Interviewer: How does an antibody grip a surface that mixes charged helices, exposed backbone and hydrophobic side chains? The target is an SGNH hydrolase-type esterase domain-containing protein from an unclassified Paenibacillus, possibly just one domain: MNELPSGATDLFERAYRHLLEETREVLPDTKLVLCEPFILEVGTLADNWVGWSRKLSDYREIVRQLSGEFGTVHVPLQAAFDRAASQTDAAYWLWDGVHPTAAGHALIAGEWLAAVKLF

The starting antibody Fv is: VH: QVQLVQSGAEVKKPGSSVKVSCKASGGTFKKYTYSWVRQAPGQGLEWMGRIMAAFDITNYAQKFQGRVTITADESTSTAYMELSSLRSEDTAVYYCASTRAGYGRLPWALEIWGQGTMVTVSS VL: DIQMTQSPSSLSASVGDRVTITCRASQGIRSYLAWYQQKPGKAPKLLIYDASKLQTGVPSRFSGSGSGTDFTFTISSLQPEDIATYYCQQGSRGTFTFGGGTKVEIK

Backbone model:
């Protein structure tokens, strides 16, 4: 089981919140856009998919809650990649399950623009 | 600015549920957050939770977690608060309140308020 | 949840007096504090956000100051129409918490 200790997610949340607080103080009128972290079941990630998926789900929920706390734009990237991977092999979008291909980058850009357009 | 108009007063029995509506007009519904705040007779203000309508992101006060559900319906520009397992101490005026989302400046202030909805819980 | 201790719970003052209300947070909330006025039978009205910034349309006799844990709300010259209950509200950490309120009356 390759899960991070619970302290790691606490550190991530505190650090991310601090970054957002500092950003609001320096750039109070700037539209903030928070993107979900994402992975797909490719290569070495497939070797312990349950572990990786659970870990990422914890971080994704933190980002989602921070979006609500700070009233930011939220880009639901994991769901977007999951839908894309149901249509085409996952490596077409994320060549190692983490890093986007050209198609993966286009997907990210499209989802980002769609979310920003709501505001 | 958006204007908030709430549903009418309700009388409920203990153990039942109530669903209060908050219709937004004069603005773009999805660009706002919608909070619910209650006030028992002679008492102070108590925040219950909010929804960020554009993304269906909700946050609830710990006291109400598990009993409150806040939803939003873009097609009718209406936010809802449903409180279940009602008790006599849930008798209160329930307010909806909102502020603009998408910017880092005012997401934690309650800029616009509805007129309030009296909910009376009695046997 | 962050606790807000508001004092005093009530006060009585003469027209023209300077009125001061304080709020203390149980932990640091930076400047994520708002002040509201509520008149009997009415919804609350936002007066001050970001601890010290005056909401549009609010008279300049109202002001706020503070950061971290200690915050002050001031009415520089009390007017008859300022009879109301005043609330502070913190917005840090994704949830909101109100202070207990301060009822302001004219002597």
């Amino acid at each position: 089981m390759n899960e991070l200790p619970s302290g790691a997610t606490d550190l991530f949340e505190r650090a991310y919140r601090h970054l957002l607080e500092e950003t609001r103080e320096v750039l109070p009128d700037t539209k903030l856009v928070l993107c979900e972290p994402f992975i797909l079941e490719v290569g070495t990630l497939a070797d312990n998919w349950v572990g990786w998926s659970r870990k990422l789900s914890d971080y994704r929920e933190i980002v989602r809650q921070l979006s609500g706390e700070f009233g930011t734009v939220h880009v639901p990237l994991q769901a977007a990649f999951d839908r894309a991977a149901s249509q085409t092999d996952a490596a077409y979008w994320l060549w190692d399950g983490v890093h986007p291909t050209a198609a993966g980058h286009a997907l990210i850009a499209g989802e980002w623009l769609a979310a920003v357009k709501l505001f | 600015q958006v204007q908030l108009v709430q549903s009418g007063a309700e009388v409920k029995k203990p153990g039942s549920s109530v669903k209060v509506s908050c219709k937004a007009s004069g603005g773009t519904f999805k660009k706002y957050t919608y909070s619910w705040v209650r006030q028992a007779p002679g008492q102070g203000l108590e925040w219950m939770g909010r929804i960020m309508a554009a993304f269906d992101i909700t946050n609830y006060a710990q006291k109400f977690q598990g009993r409150v559900t806040i939803t939003a319906d873009e097609s009718t520009s209406t936010a809802y608060m449903e409180l279940s397992s009602l008790r006599s101490e849930d008798t209160a005026v329930y307010y909806c309140a909102s502020t603009r989302a998408g910017y880092g400046r005012l997401p934690w202030a309650l800029e616009i308020w509805g007129q309030g909805t009296m909910v009376t819980v009695s046997s | 949840d962050i606790q807000m201790t508001q004092s005093p719970s009530s006060l009585s003052a003469s027209v023209g007096d300077r009125v001061t209300i304080t709020c203390r947070a149980s932990q640091g909330i930076r400047s994520y504090l708002a002040w509201y006025q509520q008149k009997p039978g009415k919804a609350p009205k936002l007066l001050i956000y970001d601890a010290s910034k005056l909401q549009t349309g609010v008279p300049s006799r109202f002001s706020g100051s503070g950061s971290g844990t200690d915050f002050t709300f001031t009415i520089s010259s009390l007017q008859p129409e300022d009879i109301a209950t005043y609330y502070c509200q913190q917005g840090s950490r994704g949830t909101f918490t109100f202070g207990g309120g301060t009822k302001v009356e004219i002597k």

Designer: It has to complement both charge and shape, and replace the hydrogen bonds of any water it displaces. All the complexes here are modelled, so every outcome is a prediction rather than a measurement. H: and L: mark the antibody's heavy and light chains, target residues have no prefix, and numbering is sequential along each chain. Each mutant is compared with the template, the best design so far.

Interviewer: What does H:F55->V do in CDR-H2?

Designer: It makes a far poorer predicted binder. H:F55 rests against V73, H74, L118 and F119, whereas the valine mutant has no reliable pose. Valine is probably too small to cover this largely hydrophobic patch.

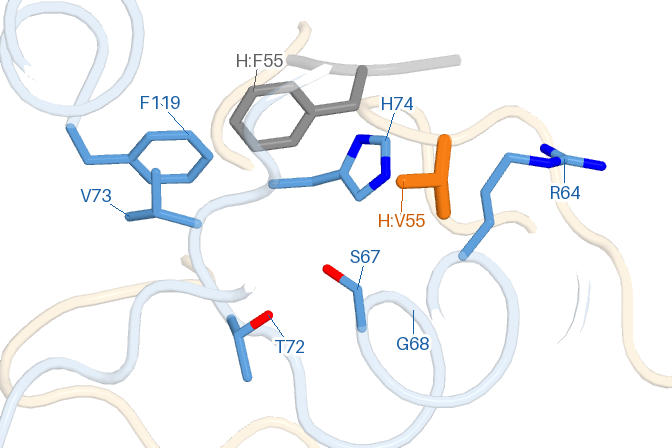
H:F55->V near V73, H74 and F119, with the old side chain gray, the new one orange and target residues blue. Throughout, dashed lines are the polar contacts of just the one model drawn; the description keeps to bonds found in a majority of the models.

Interviewer: And H:F55->Y + L:Y32->R?

Designer: The pair is predicted to be neutral, so the template stays. Tyrosine keeps the ring's packing and adds a hydrogen bond to the H74 backbone. In CDR-L1, L:R32 retains the contact with E21, reaches F70 and forms salt bridges with E21 and E69. Losses elsewhere, including the H:D56 backbone bond to R64, may offset this.

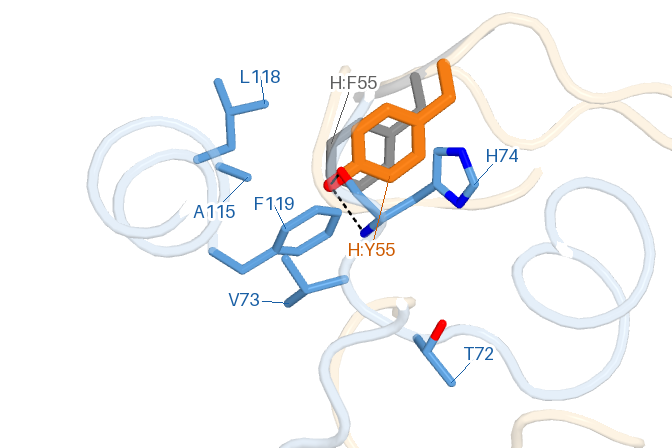
H:F55->Y beside V73, H74, L118 and F119.

Interviewer: What about H:F55->I?

Designer: That mutant is less likely to bind, by the model, and its placement is uncertain. Isoleucine is hydrophobic but branched, which suggests that the patch prefers a broad, flat ring.

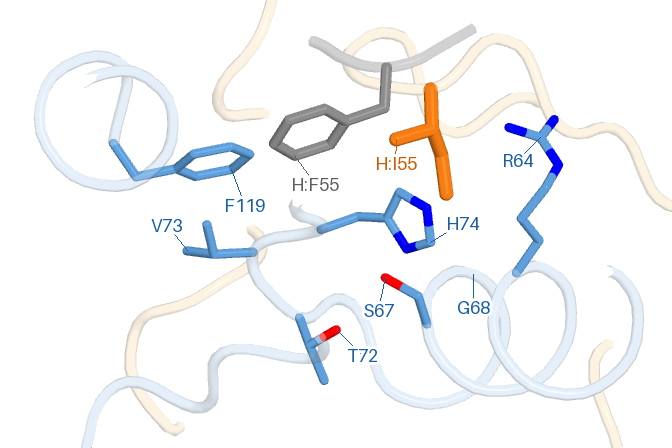
H:F55->I near V73, H74 and F119.

Interviewer: How does H:T33->Y fare in CDR-H1?

Designer: It is predicted to be beneficial and becomes the template. Threonine makes no steady contact, but tyrosine lies against G68 and hydrogen-bonds to the backbone of G68 and G71. Glycines leave their backbone accessible, and reaching it apparently outweighs losing the H:N59 bond to Q65 and the H:G102 bond to G71.

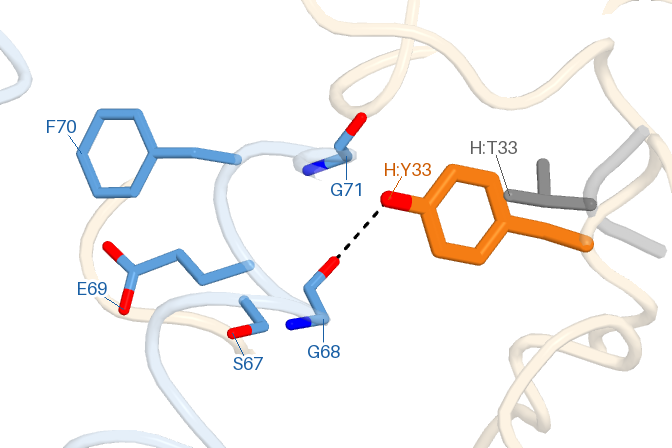
H:T33->Y with the target stretch from S67 to G71.

Interviewer: And L:S31->R in CDR-L1?

Designer: Predicted binding is about the same, and serine stays. Neither side chain steadily touches the target, so the added charge seems to have no partner.

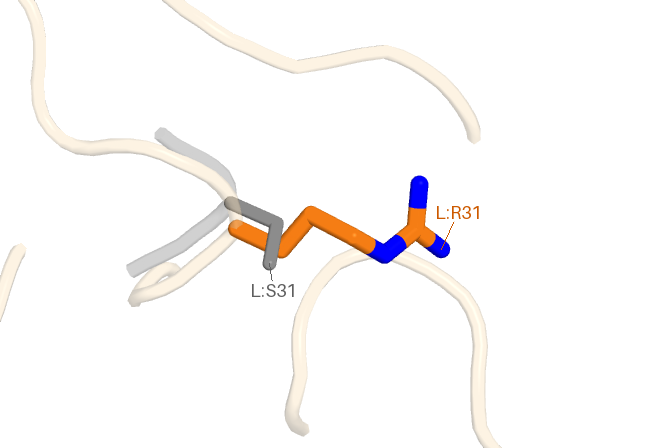
L:S31->R, with no target residue close enough to draw.

Interviewer: What happens with H:P107->L in CDR-H3?

Designer: It gives a better predicted binder and is carried forward. Proline only grazes E69 and F70, and leucine only grazes R24, F70 and G71. The benefit may be indirect: replacing rigid proline could let the loop settle, since H:G102 now makes backbone hydrogen bonds to R24 and G71.

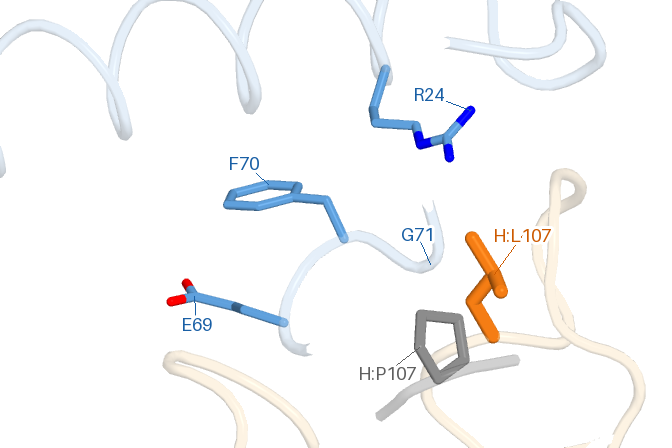
H:P107->L among R24, E69, F70 and G71.

Interviewer: Suppose we combine H:F55->I + L:R30->T?

Designer: Together they are predicted to be deleterious. Isoleucine touches S67 and H74 and bonds to R64 through its backbone, but loses V73, L118 and F119. In CDR-L1, threonine touches E25 but gives up arginine's salt bridges with E21 and E22. Either loss could matter.

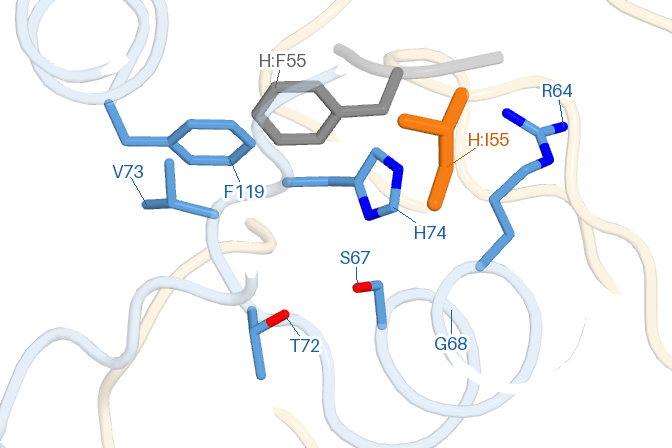
H:F55->I with R64, S67, H74 and F119.

Interviewer: And the neighbouring L:I29->R?

Designer: By the model, it is less likely to bind. Neither residue makes steady target contact, but the L:R30 salt bridge with E22 disappears. Isoleucine may support the loop from within, though the contacts cannot establish that.

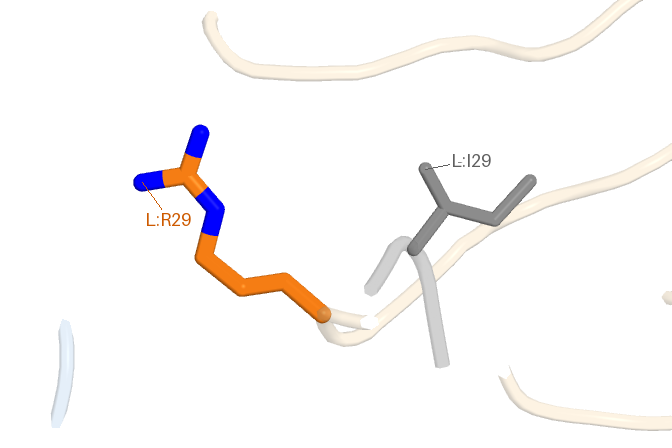
L:I29->R, with no target residue within drawing range.

Interviewer: What does L:R30->E do?

Designer: It is predicted to be strongly deleterious. Arginine pairs with E21 and E22, while the glutamate mutant yields no trustworthy pose. A negative charge facing this acidic helix would presumably be repelled.

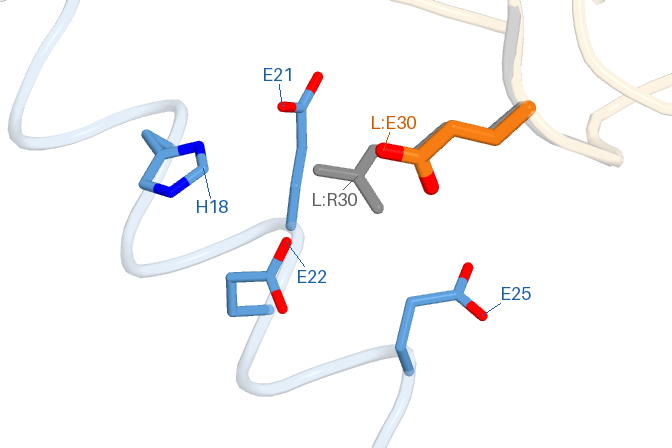
L:R30->E laid onto the template's pose, near H18, E21, E22 and E25.

Interviewer: How about L:R93->K in CDR-L3?

Designer: The model rates it neutral, so arginine remains. L:R93 lies against the similarly charged R17. Lysine loses that contact and makes a backbone hydrogen bond to E69, with no evident net benefit.

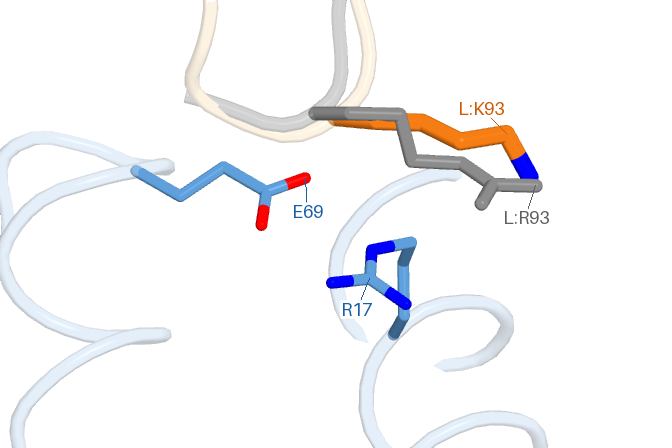
L:R93->K with R17 and E69.

Interviewer: And H:Y103->F in CDR-H3?

Designer: It is about as likely to bind, by the model, and is not kept. Tyrosine contacts D29, and phenylalanine contacts D29 and K31, so the hydroxyl appears dispensable.

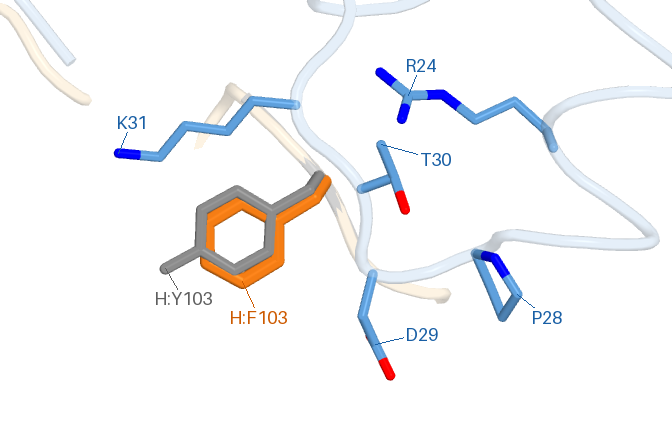
H:Y103->F near P28, D29 and K31.

Interviewer: What comes of H:F55->Y + L:Y32->W?

Designer: This is a better predicted binder, and both mutations enter the template. H:Y55 loses V73 but keeps H74, L118 and F119, adding hydrogen bonds to the H74 backbone and, through its own backbone, to R64. Where L:Y32 only brushes E21 and E25, the broader tryptophan packs against E21, R24 and F70. The earlier pairing with arginine is on a different template, so neither mutation can take sole credit.

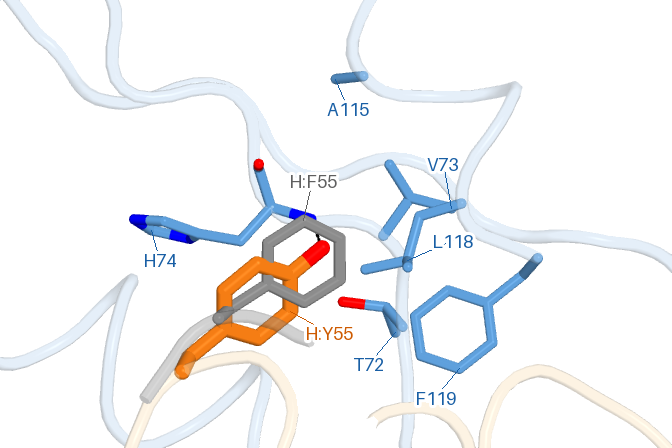
H:F55->Y with H74, L118 and F119.

Interviewer: What about H:I57->T + H:N59->S in CDR-H2?

Designer: That mutant is a poorer predicted binder. Threonine keeps isoleucine's contact with R64 but loses G68, and serine loses asparagine's faint touch on Q65. H:R50 also loses its bond to the G68 backbone. The smaller side chains may leave this helix less well covered.

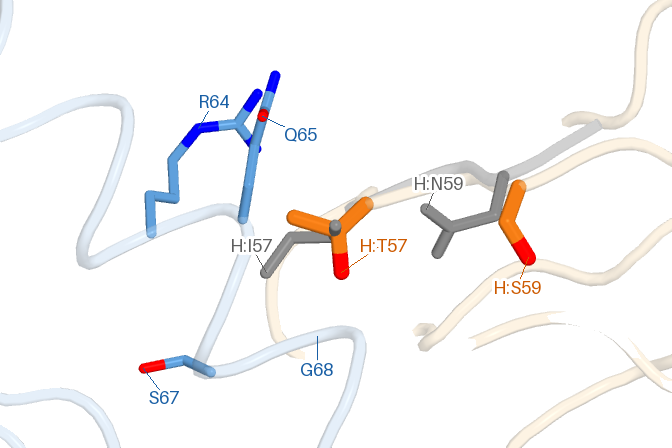
H:I57->T + H:N59->S along R64, Q65, S67 and G68.

Interviewer: And H:G102->R + L:G94->S, in the two CDR3 loops?

Designer: Binding becomes much less likely, by the model. H:R102 reaches F119, but loses glycine's backbone bonds to R24 and G71 and brings positive charge close to K31. L:S94, like the glycine it replaces, hardly meets the target. The heavy-chain mutation is the likelier cause, though it is not isolated.

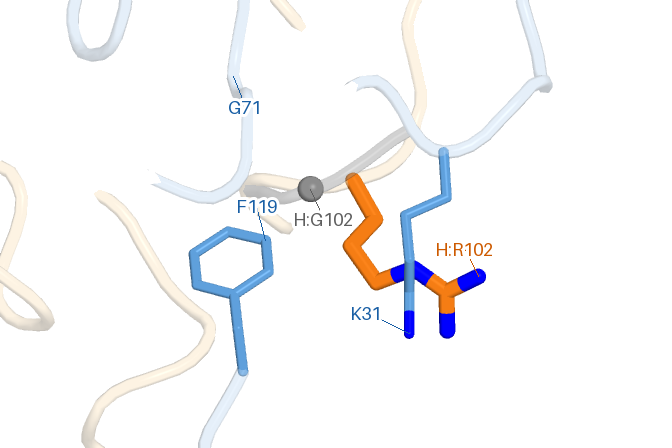
H:G102->R near K31, G71 and F119.

Interviewer: How does H:L107->F turn out?

Designer: It is predicted to be deleterious. Leucine in this template packs against R24, whereas phenylalanine contacts F70 and G71, and L:W32 loses F70. The larger ring may crowd its neighbours.

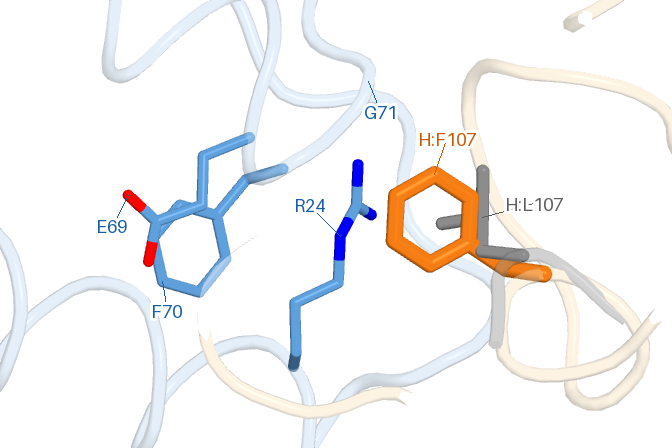
H:L107->F among R24, F70 and G71.

Interviewer: And H:D56->N + H:G104->A?

Designer: The result is a poorer predicted binder. H:N56 preserves the backbone bond to R64. H:A104 touches R24 and P28 but loses glycine's backbone bond to P28, and H:G102 loses its bond to R24. The added methyl may distort CDR-H3, although removing aspartate's charge near R64 could also contribute.

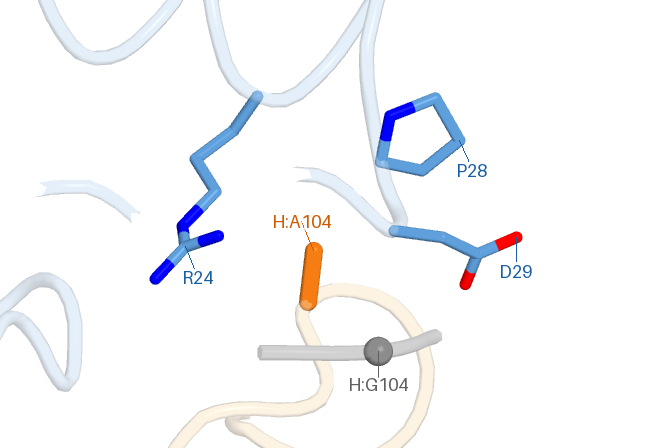
H:G104->A beside R24, P28 and D29.

Interviewer: Which design is best overall?

Designer: The one carrying H:T33->Y + H:F55->Y + H:P107->L + L:Y32->W. It is a far better predicted binder than the start, with a confidently modelled interface. Its sequence is: VH: QVQLVQSGAEVKKPGSSVKVSCKASGGTFKKYYYSWVRQAPGQGLEWMGRIMAAYDITNYAQKFQGRVTITADESTSTAYMELSSLRSEDTAVYYCASTRAGYGRLLWALEIWGQGTMVTVSS VL: DIQMTQSPSSLSASVGDRVTITCRASQGIRSWLAWYQQKPGKAPKLLIYDASKLQTGVPSRFSGSGSGTDFTFTISSLQPEDIATYYCQQGSRGTFTFGGGTKVEIK

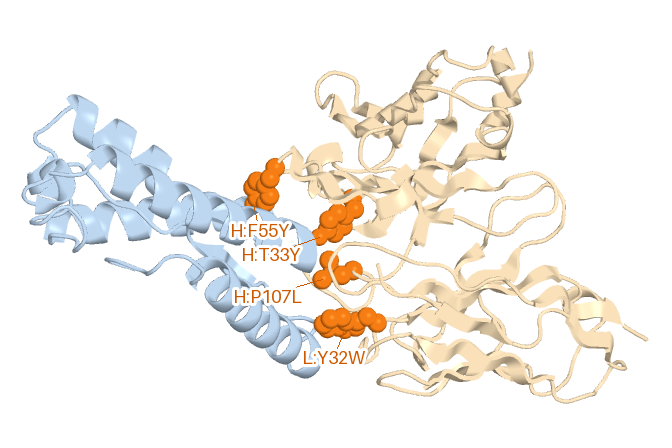
The whole final complex, with the target pale blue, the binder pale orange and the side chains that differ from the start as orange spheres.

Interviewer: So what does this target want from a binder?

Designer: The predictions favor an aromatic ring at H:55 against H74, L118 and F119, a tyrosine at H:33 bonding to the backbone around G68 and G71, and an arginine at L:30 facing E21, E22 and E25. They favor leucine over proline or phenylalanine at H:107. With less certainty, because the mutations come in pairs, they support tryptophan at L:32 against R24 and F70, isoleucine at H:57, and glycines at H:102 and H:104, where the CDR-H3 backbone meets the target.

They argue against branched aliphatic residues at H:55, negative charge at L:30 and replacing L:I29 with arginine. Extra positive charge with no target partner brings no predicted gain.